A methionine on a helix of phosphopantetheine adenylyltransferase from Kocuria rhizophila lay at the centre of the site, surrounded by side chains of an 86-residue minibinder. Nothing was measured experimentally: all structures and effects on binding were computational predictions.

Target sequence: MRRAICPGSFDPLHLGHCAVIRRATLLFDEVVVAVSTNPNKTHRFSEAQRIELVREVFADDPAVVVEPLESGLIADYAERRGAVALVKGLRNGADYDYELPMATMNRSLTGVETVFLPGEPSLLHVSSSLVMEVAALGGDVTSFVPPEVLRALEDE

Starting binder sequence: SNNDPGFNKEEFVRNLPDYAAFTTDFVKKNPDATEDEYLDAMVGEFGPLVKKIKFLLAQIFRFIRALLKKGDVSKDDFIDRVFQGP

Modelled complex:
Amino acid sequence: MRRAICPGSFDPLHLGHCAVIRRATLLFDEVVVAVSTNPNKTHRFSEAQRIELVREVFADDPAVVVEPLESGLIADYAERRGAVALVKGLRNGADYDYELPMATMNRSLTGVETVFLPGEPSLLHVSSSLVMEVAALGGDVTSFVPPEVLRALEDE
Amino acid sequence: SNNDPGFNKEEFVRNLPDYAAFTTDFVKKNPDATEDEYLDAMVGEFGPLVKKIKFLLAQIFRFIRALLKKGDVSKDDFIDRVFQGP
């Protein structure tokens, strides 16, 4: 059994996230999507909403498990869950510049490795901030988010 | 290495918000600073025992510098990548 952790706020989940998670299931037997919440930030969706949206989108995939990210070091969380790796998507070189030191730190803390997966080429421009900005202006985000998230945005 | 027998992980976790805040301010004020200059500043602020974690401090410095270059950065972005708060 090879388990990976895919951490993120997913606020909201978008198709770029979904592509990375689905590709991770090609490499690992189980992918734990660990939903992070920072109490010092204003999140667009509650933690419960974000967890439920990810579960709905991946209800068809028994390899995907969704849970809140436990408090403390992410490297310690990965160790407690028996994960062999953290998984992060990379869209561009700017992502790499800040993700590499974090991967290096997490390895130093517990020995956990980080696997980087290339972002889906047609989705490299997509971010949660872009989704919310376009939606706030009345734009169509159908091509950026799964239908579950689209419905959640319309219910706001 | 930060697996050094003198490393106190609990103390590191407790001080992370302060390290991130100081590092953010330092990088904003000193965009061309070297890692050695940063370490000297950390020693000045937190005392000489932070030298025991210089490898970890280097990663914090590189991360925060990279995020500030993107222009959408807070100390909370660092914490979200390494540490999940209560």
């Amino acid at each position: 059994m090879r388990r990976a952790i895919c951490p993120g706020s997913f606020d909201p989940l978008h198709l770029g996230h979904c592509a990375v998670i689905r590709r991770a299931t090609l490499l690992f037997d189980e992918v734990v999507v660990a939903v992070s919440t920072n109490p010092n930030k204003t999140h667009r969706f509650s933690e419960a909403q974000r967890i439920e949206l990810v579960r709905e989108v991946f209800a068809d995939d028994p390899a995907v498990v969704v849970e809140p990210l436990e408090s403390g070091l992410i490297a310690d969380y990965a160790e407690r869950r028996g994960a062999v790796a953290l998984v992060k998507g990379l869209r561009n070189g700017a992502d790499y510049d800040y993700e590499l030191p974090m991967a290096t730190m997490n390895r130093s803390l517990t020995g956990v490795e980080t696997v980087f997966l290339p972002g889906e080429p047609s989705l490299l421009h997509v971010s949660s901030s872009l989704v919310m900005e376009v939606a706030a202006l009345g734009g169509d985000v159908t091509s950026f988010v799964p239908p579950e998230v689209l419905r959640a945005l319309e219910d706001e | 290495s930060n697996n050094d027998p003198g490393f106190n992980k609990e103390e590191f976790v407790r001080n992370l918000p302060d390290y991130a805040a100081f590092t953010t301010d330092f990088v904003k004020k000193n965009p061309d600073a070297t890692e050695d200059e940063y370490l000297d500043a950390m020693v000045g602020e937190f005392g000489p025992l932070v030298k025991k974690i210089k490898f970890l401090l280097a990663q914090i410095f590189r991360f925060i510098r990279a995020l500030l270059k993107k222009g959408d950065v807070s100390k909370d972005d660092f914490i979200d990548r390494v540490f999940q708060g209560p």

That methionine, target Met105, shared a largely nonpolar surface with Tyr98, Pro101, Met102 and Leu109. The binder covered it with helices 1, 3 and 4, and helix 4 also reached the target loops around Asn38 and Gly72. Each mutant was compared with the template, the best design up to that point. All replacements were in the binder.

Q84K replaced a helix 4 glutamine that lay against target Ser36 and Leu69 to Ser71 and hydrogen-bonded to the backbones of Thr37 and Gly72. Predicted affinity was essentially unchanged. The lysine kept the Gly72 bond, bonded to the Leu69 backbone and formed a salt bridge with target Glu47, apparently trading one set of polar contacts for another of similar value.

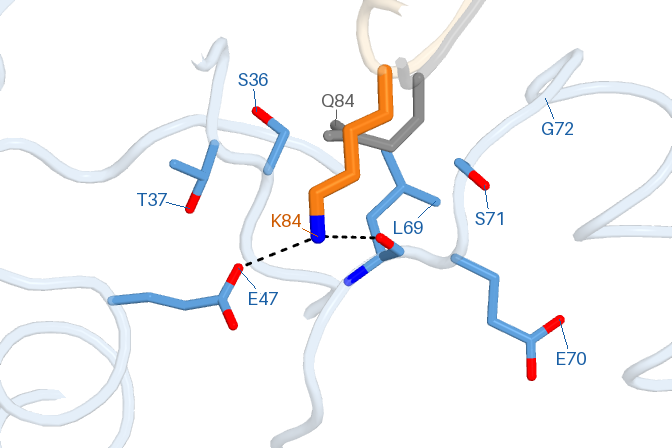
Q84K near target Thr37, Glu47 and Leu69 to Gly72, with the old side chain gray, the new one orange and target residues blue. These views use one predicted model apiece and draw its polar contacts as dashes; the text goes by what most predictions agree on, which may be fewer bonds.

K9E, R62K and A66G were combined. Lys9 in helix 1 had touched target Leu73 and paired with target Asp76, while in helix 3 Arg62 had rested on target Pro101, and Ala66 on Asp97 and Tyr98. Computed binding fell sharply, and the mutant could not be placed reliably on the target. Glutamate may have been repelled by target Asp76, and glycine may have loosened helix 3, but the effects were not separated.

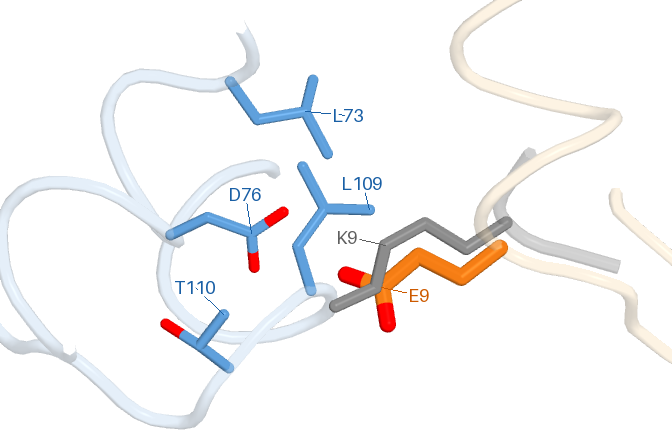
K9E, with the mutant laid onto the template's pose, near target Leu73, Asp76 and Leu109.

K70V removed a helix 3 lysine that touched target Ala94 and Tyr98 and lay near the similarly charged Arg91. The replacement was predicted to be harmless, though of no benefit. Valine only grazed Ala94, so any relief of repulsion may have been offset by lost packing.

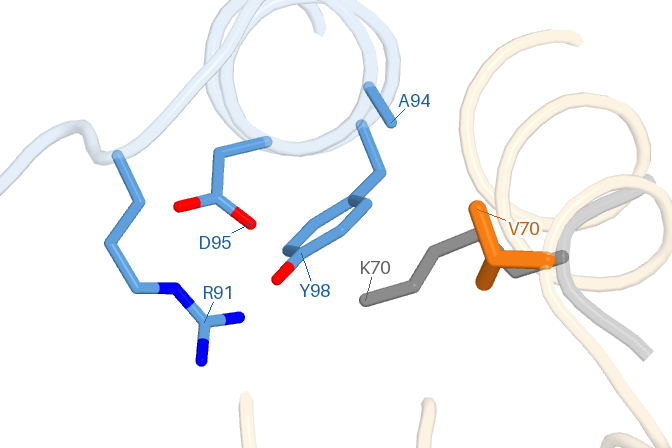
K70V beside target Arg91, Ala94 and Tyr98.

The same lysine was changed in a mutant carrying L67M, K70I and P86G. Leu67 in helix 3 had contacted target Tyr98, and the terminal Pro86 had brushed Pro39 and Ser71. Computed binding stayed about level. Met67 and Ile70 both lay against Tyr98, suggesting that its ring accepted different aliphatic partners. The template remained the starting design.

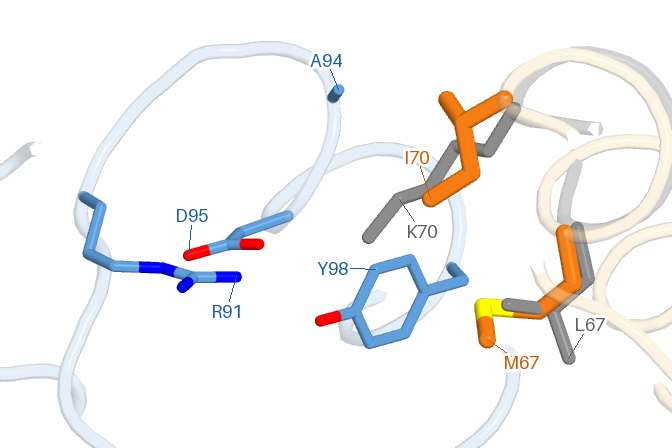
K70I and L67M near target Ala94 and Tyr98.

L56A shortened a helix 3 leucine that sat against target Met105 and Leu109. This was expected to reduce affinity severely. Alanine scarcely reached Met105 and lost Leu109, probably leaving a gap where leucine had shielded the two nonpolar side chains from water.

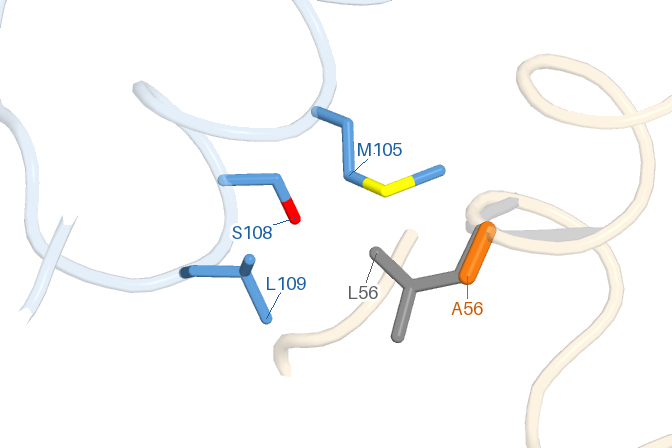
L56A opposite target Met105 and Leu109.

D77K reversed the charge of a helix 4 aspartate paired with target Lys41. Predicted affinity hardly moved. The lysine found no lasting partner, implying that the salt bridge had contributed little, as is common for ion pairs exposed to water.

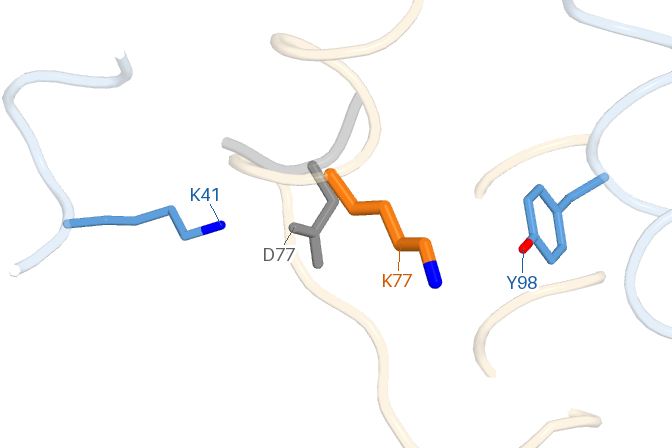
D77K near target Lys41 and Tyr98.

L67R put a long, charged side chain in place of the leucine on target Tyr98. It was predicted to boost binding, and the mutant became the template. Arginine still lay against the tyrosine, while binder Asp76 gained a hydrogen bond to target Asn38 and binder Asp77 lost its salt bridge. A guanidinium group can interact favorably with an aromatic ring, but the contacts alone did not establish the cause.

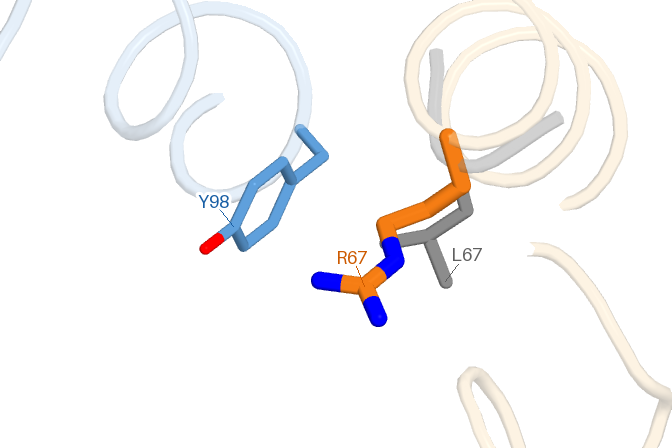
L67R beside target Tyr98.

D77Q, F83S and Q84L altered helix 4 together. Asp77 now had no stable partner, Phe83 covered target Gly72 and Leu73, and Gln84 bonded to the backbones of Thr37 and Gly72. Predicted affinity was lower. Gln77 remained unengaged, Ser83 and Leu84 made only glancing contact, and binder Leu56 and Phe78 lost target Met105. Removing both the ring and the hydrogen bonds probably weakened the hold of this helix end.

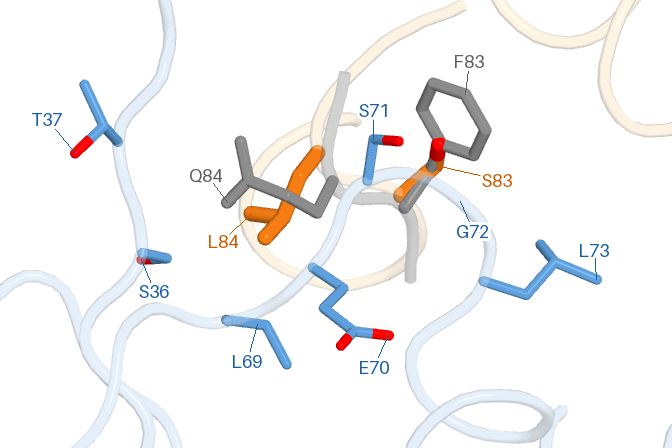
Q84L and F83S near target Ser36, Thr37 and Leu69 to Leu73.

V13K, F83D and Q84A changed the same two loop-contacting positions along with a helix 1 valine that touched target Leu73. Computed binding went down. Lys13 kept the Leu73 contact and paired with target Asp76, and the backbones of Asp83 and Ala84 bonded to target Lys88. However, binder Leu56 lost both Met105 and Leu109, and the new polar contacts apparently did not make up for the lost packing.

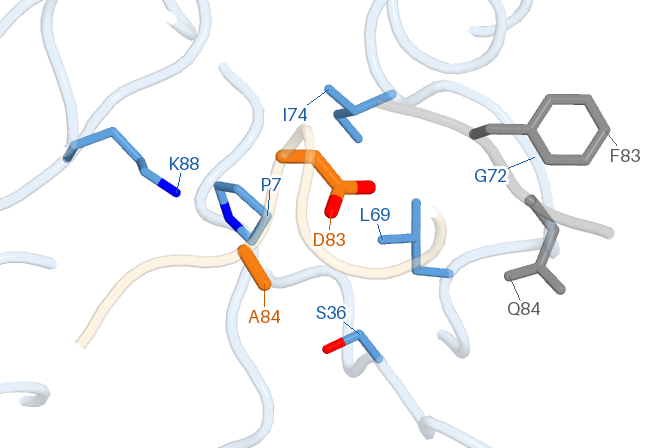
Q84A and F83D, with the old binder laid onto the new pose, near target Ser36, Gly72 and Lys88.

F55L, F63Y and F78L exchanged phenylalanines in helices 3 and 4. Phe55 had contacted target Thr104 and Ser108, Phe63 had spanned Tyr98, Pro101 and Met102, and Phe78 had covered Met102 and Met105. The combination was predicted to be very harmful. Leu55 made no persistent contact, Tyr63 lost Pro101 and Leu78 lost Met105. Coverage of the nonpolar surface thus thinned at each position, a likely cause, although no single replacement could be blamed.

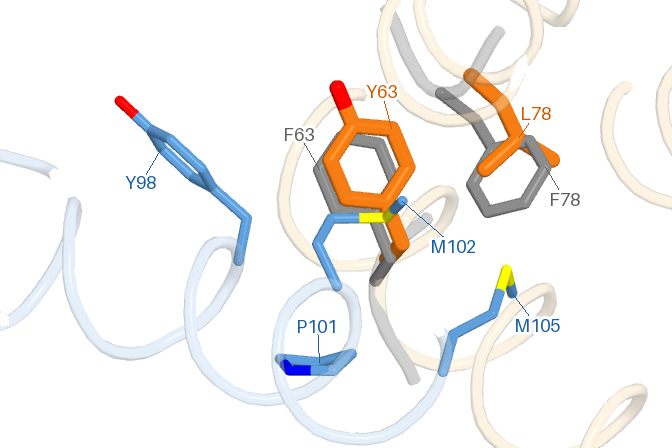
F63Y and F78L opposite target Tyr98, Pro101, Met102 and Met105.

F12Y added a hydroxyl to the helix 1 ring that rested on target Leu109. This was predicted to diminish binding. Tyrosine kept that contact, but binder Leu56 lost target Met105. The hydroxyl may have been poorly accommodated in these nonpolar surroundings and disturbed its neighbours.

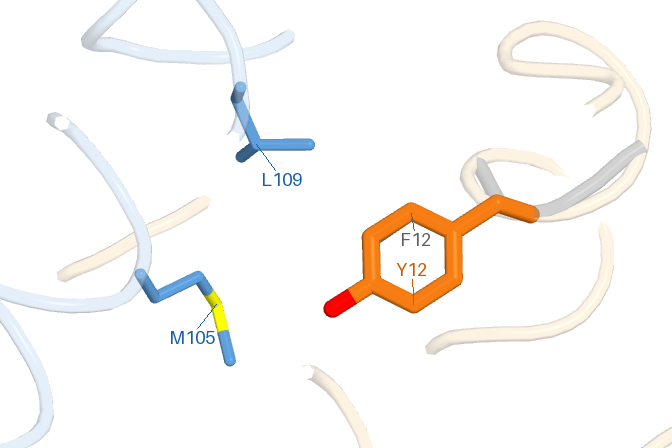
F12Y near target Met105 and Leu109.

R62E, D76K and D77G came next. Binder Arg62 had lain on target Pro101, binder Asp76 had bonded to Asn38 and touched Lys41, and binder Asp77 had been free. Predicted affinity was far lower, and no dependable binding arrangement emerged. Glu62 near the acidic target Asp97, Lys76 near target Lys41 and a flexible glycine in helix 4 were all possible causes. Arg62 had also been replaced in the earlier mutant that could not be placed, but never alone.

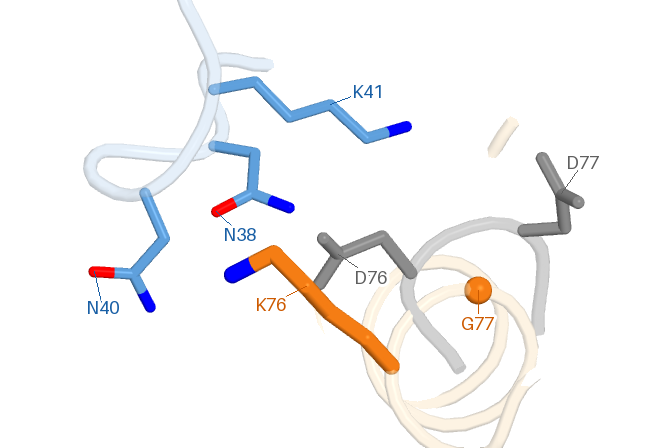
D76K and D77G near target Asn38, Asn40 and Lys41.

R81Y replaced a helix 4 arginine that paired with target Glu99, touched Met102 and lay close to the positive Lys88. The effect on computed binding was negligible, and the template was retained. Tyrosine hydrogen-bonded to Glu99 and lay against Tyr98 and Met102, which seemed to compensate for the salt bridge.

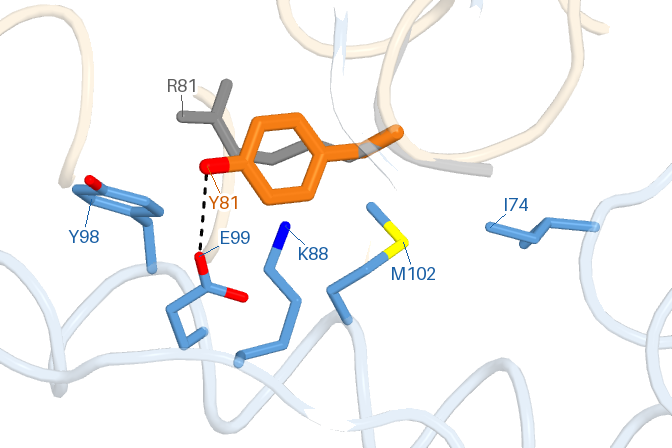
R81Y among target Lys88, Tyr98, Glu99 and Met102.

Q59Y enlarged a helix 3 glutamine that fitted against target Pro101, Thr104 and Met105. Computed binding dropped steeply. Tyrosine lost Pro101, and binder Phe55, one turn away, lost both Thr104 and Ser108. The rigid ring was probably too bulky for this spot and kept the helix from seating closely.

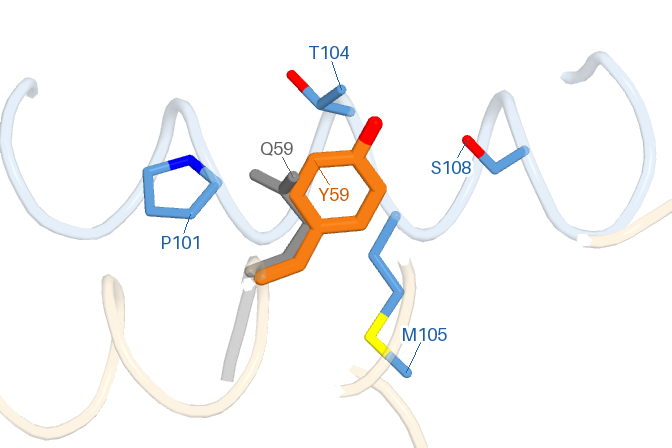
Q59Y opposite target Pro101, Thr104, Met105 and Ser108.

N2Q, L56F and I60F were made together. Asn2, in the N-terminal loop, had skimmed target Ser108, while Leu56 and Ile60 in helix 3 had met Met105, with Leu56 also on Leu109. The mutant was expected to have greatly reduced affinity. Both rings reached Met105 and Phe56 added Ser108, but binder Asp76 and Asp80 lost contacts with target Asn38. Crowding at the centre may have shifted the binder, although the contacts did not clearly account for so large a loss.

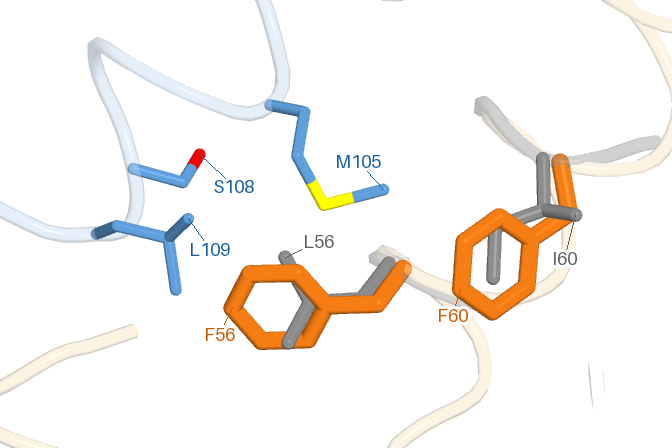
L56F and I60F against target Met105, Ser108 and Leu109.

Q84Y placed a ring at the glutamine that lay along target Leu69 to Ser71 and bonded to Thr37 and Gly72. Predicted affinity was higher, and this mutant, which retained L67R, became the template. Tyr84 gave up the old contacts, settled against target Asn38 and Pro39, and bonded through its backbone to Ser36. Binder Pro86 also gained contact with target Gly8 and a backbone bond to Ser9. Aromatic rings pack well against proline, which may have anchored the C-terminus in a way that lysine had not.

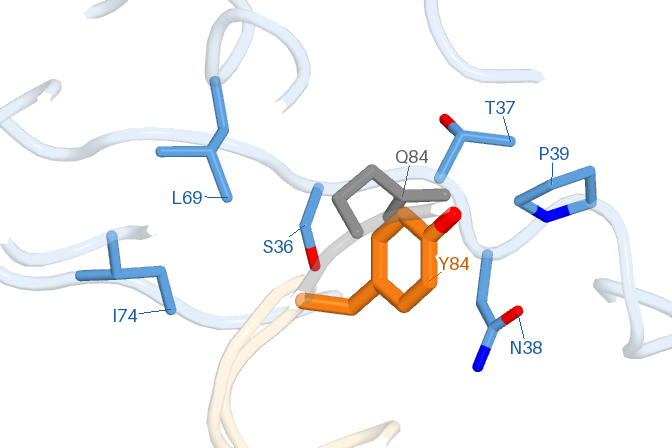
Q84Y, with the old binder laid onto the new pose, near target Ser36 to Pro39 and Leu69.

D80E, R81M and V82A changed consecutive residues of helix 4. Asp80 had bonded to target Asn38 and paired with Lys41, and Arg81 had paired with Glu99 near Lys88. Val82 had touched Met102 and Met105 and formed a backbone bond with Ile74. The set was expected to enhance affinity and was carried forward. Glu80 kept the Lys41 pair, Met81 made only light contacts, and Ala82 kept Ile74 and Met102, while binder Tyr84 gained packing on target Ser36. Less repulsion from Lys88 may have helped, but R81Y had also removed that charge without benefit, so the gain could not be assigned to one replacement.

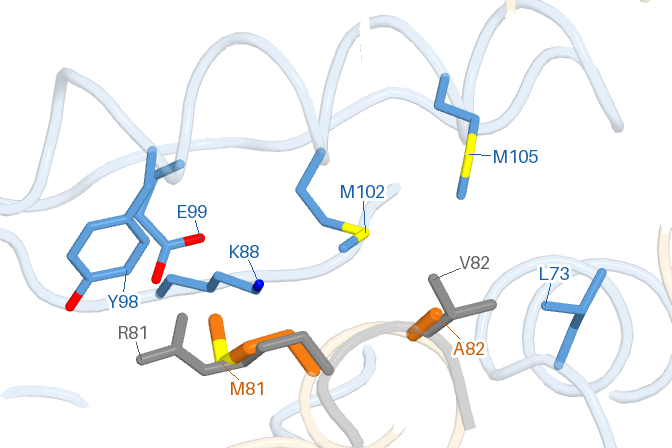
V82A and R81M near target Lys88, Glu99, Met102 and Met105.

This mutant, carrying L67R, D80E, R81M, V82A and Q84Y, was the best design overall. Its predicted affinity was far higher than that of the starting binder, and its interface was modelled with confidence.

Final binder sequence: SNNDPGFNKEEFVRNLPDYAAFTTDFVKKNPDATEDEYLDAMVGEFGPLVKKIKFLLAQIFRFIRARLKKGDVSKDDFIEMAFYGP

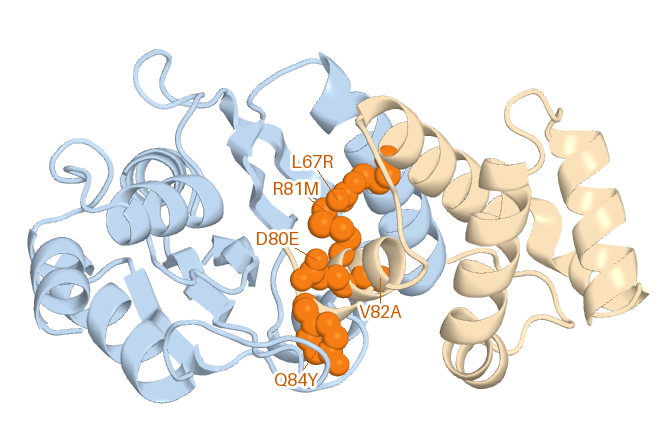
The final complex, with the target pale blue, the binder pale orange and side chains that differ from the start as orange spheres.

Overall, the predictions favored a closely fitted cover for the target surface from Tyr98 to Leu109. On the binder, this meant leucine rather than alanine at 56, glutamine rather than tyrosine at 59, and phenylalanine without a hydroxyl at 12. Evidence from combined replacements also supported keeping phenylalanine at 55, 63, 78 and 83, and avoiding aromatic bulk at 56 and 60 together.

The predicted gains lay around this centre: arginine at binder position 67 against target Tyr98, tyrosine at 84 against Asn38 and Pro39, and Glu80, Met81 and Ala82 as a set, with the backbone bond to target Ile74 preserved. Binder positions 70, 77 and 81 tolerated quite different side chains, and a new salt bridge was not enough to raise computed binding. Mutants that combined charge reversal at binder position 9 or 76 with loss of Arg62 and a helical glycine fared very poorly, so the predictions favored avoiding those combinations.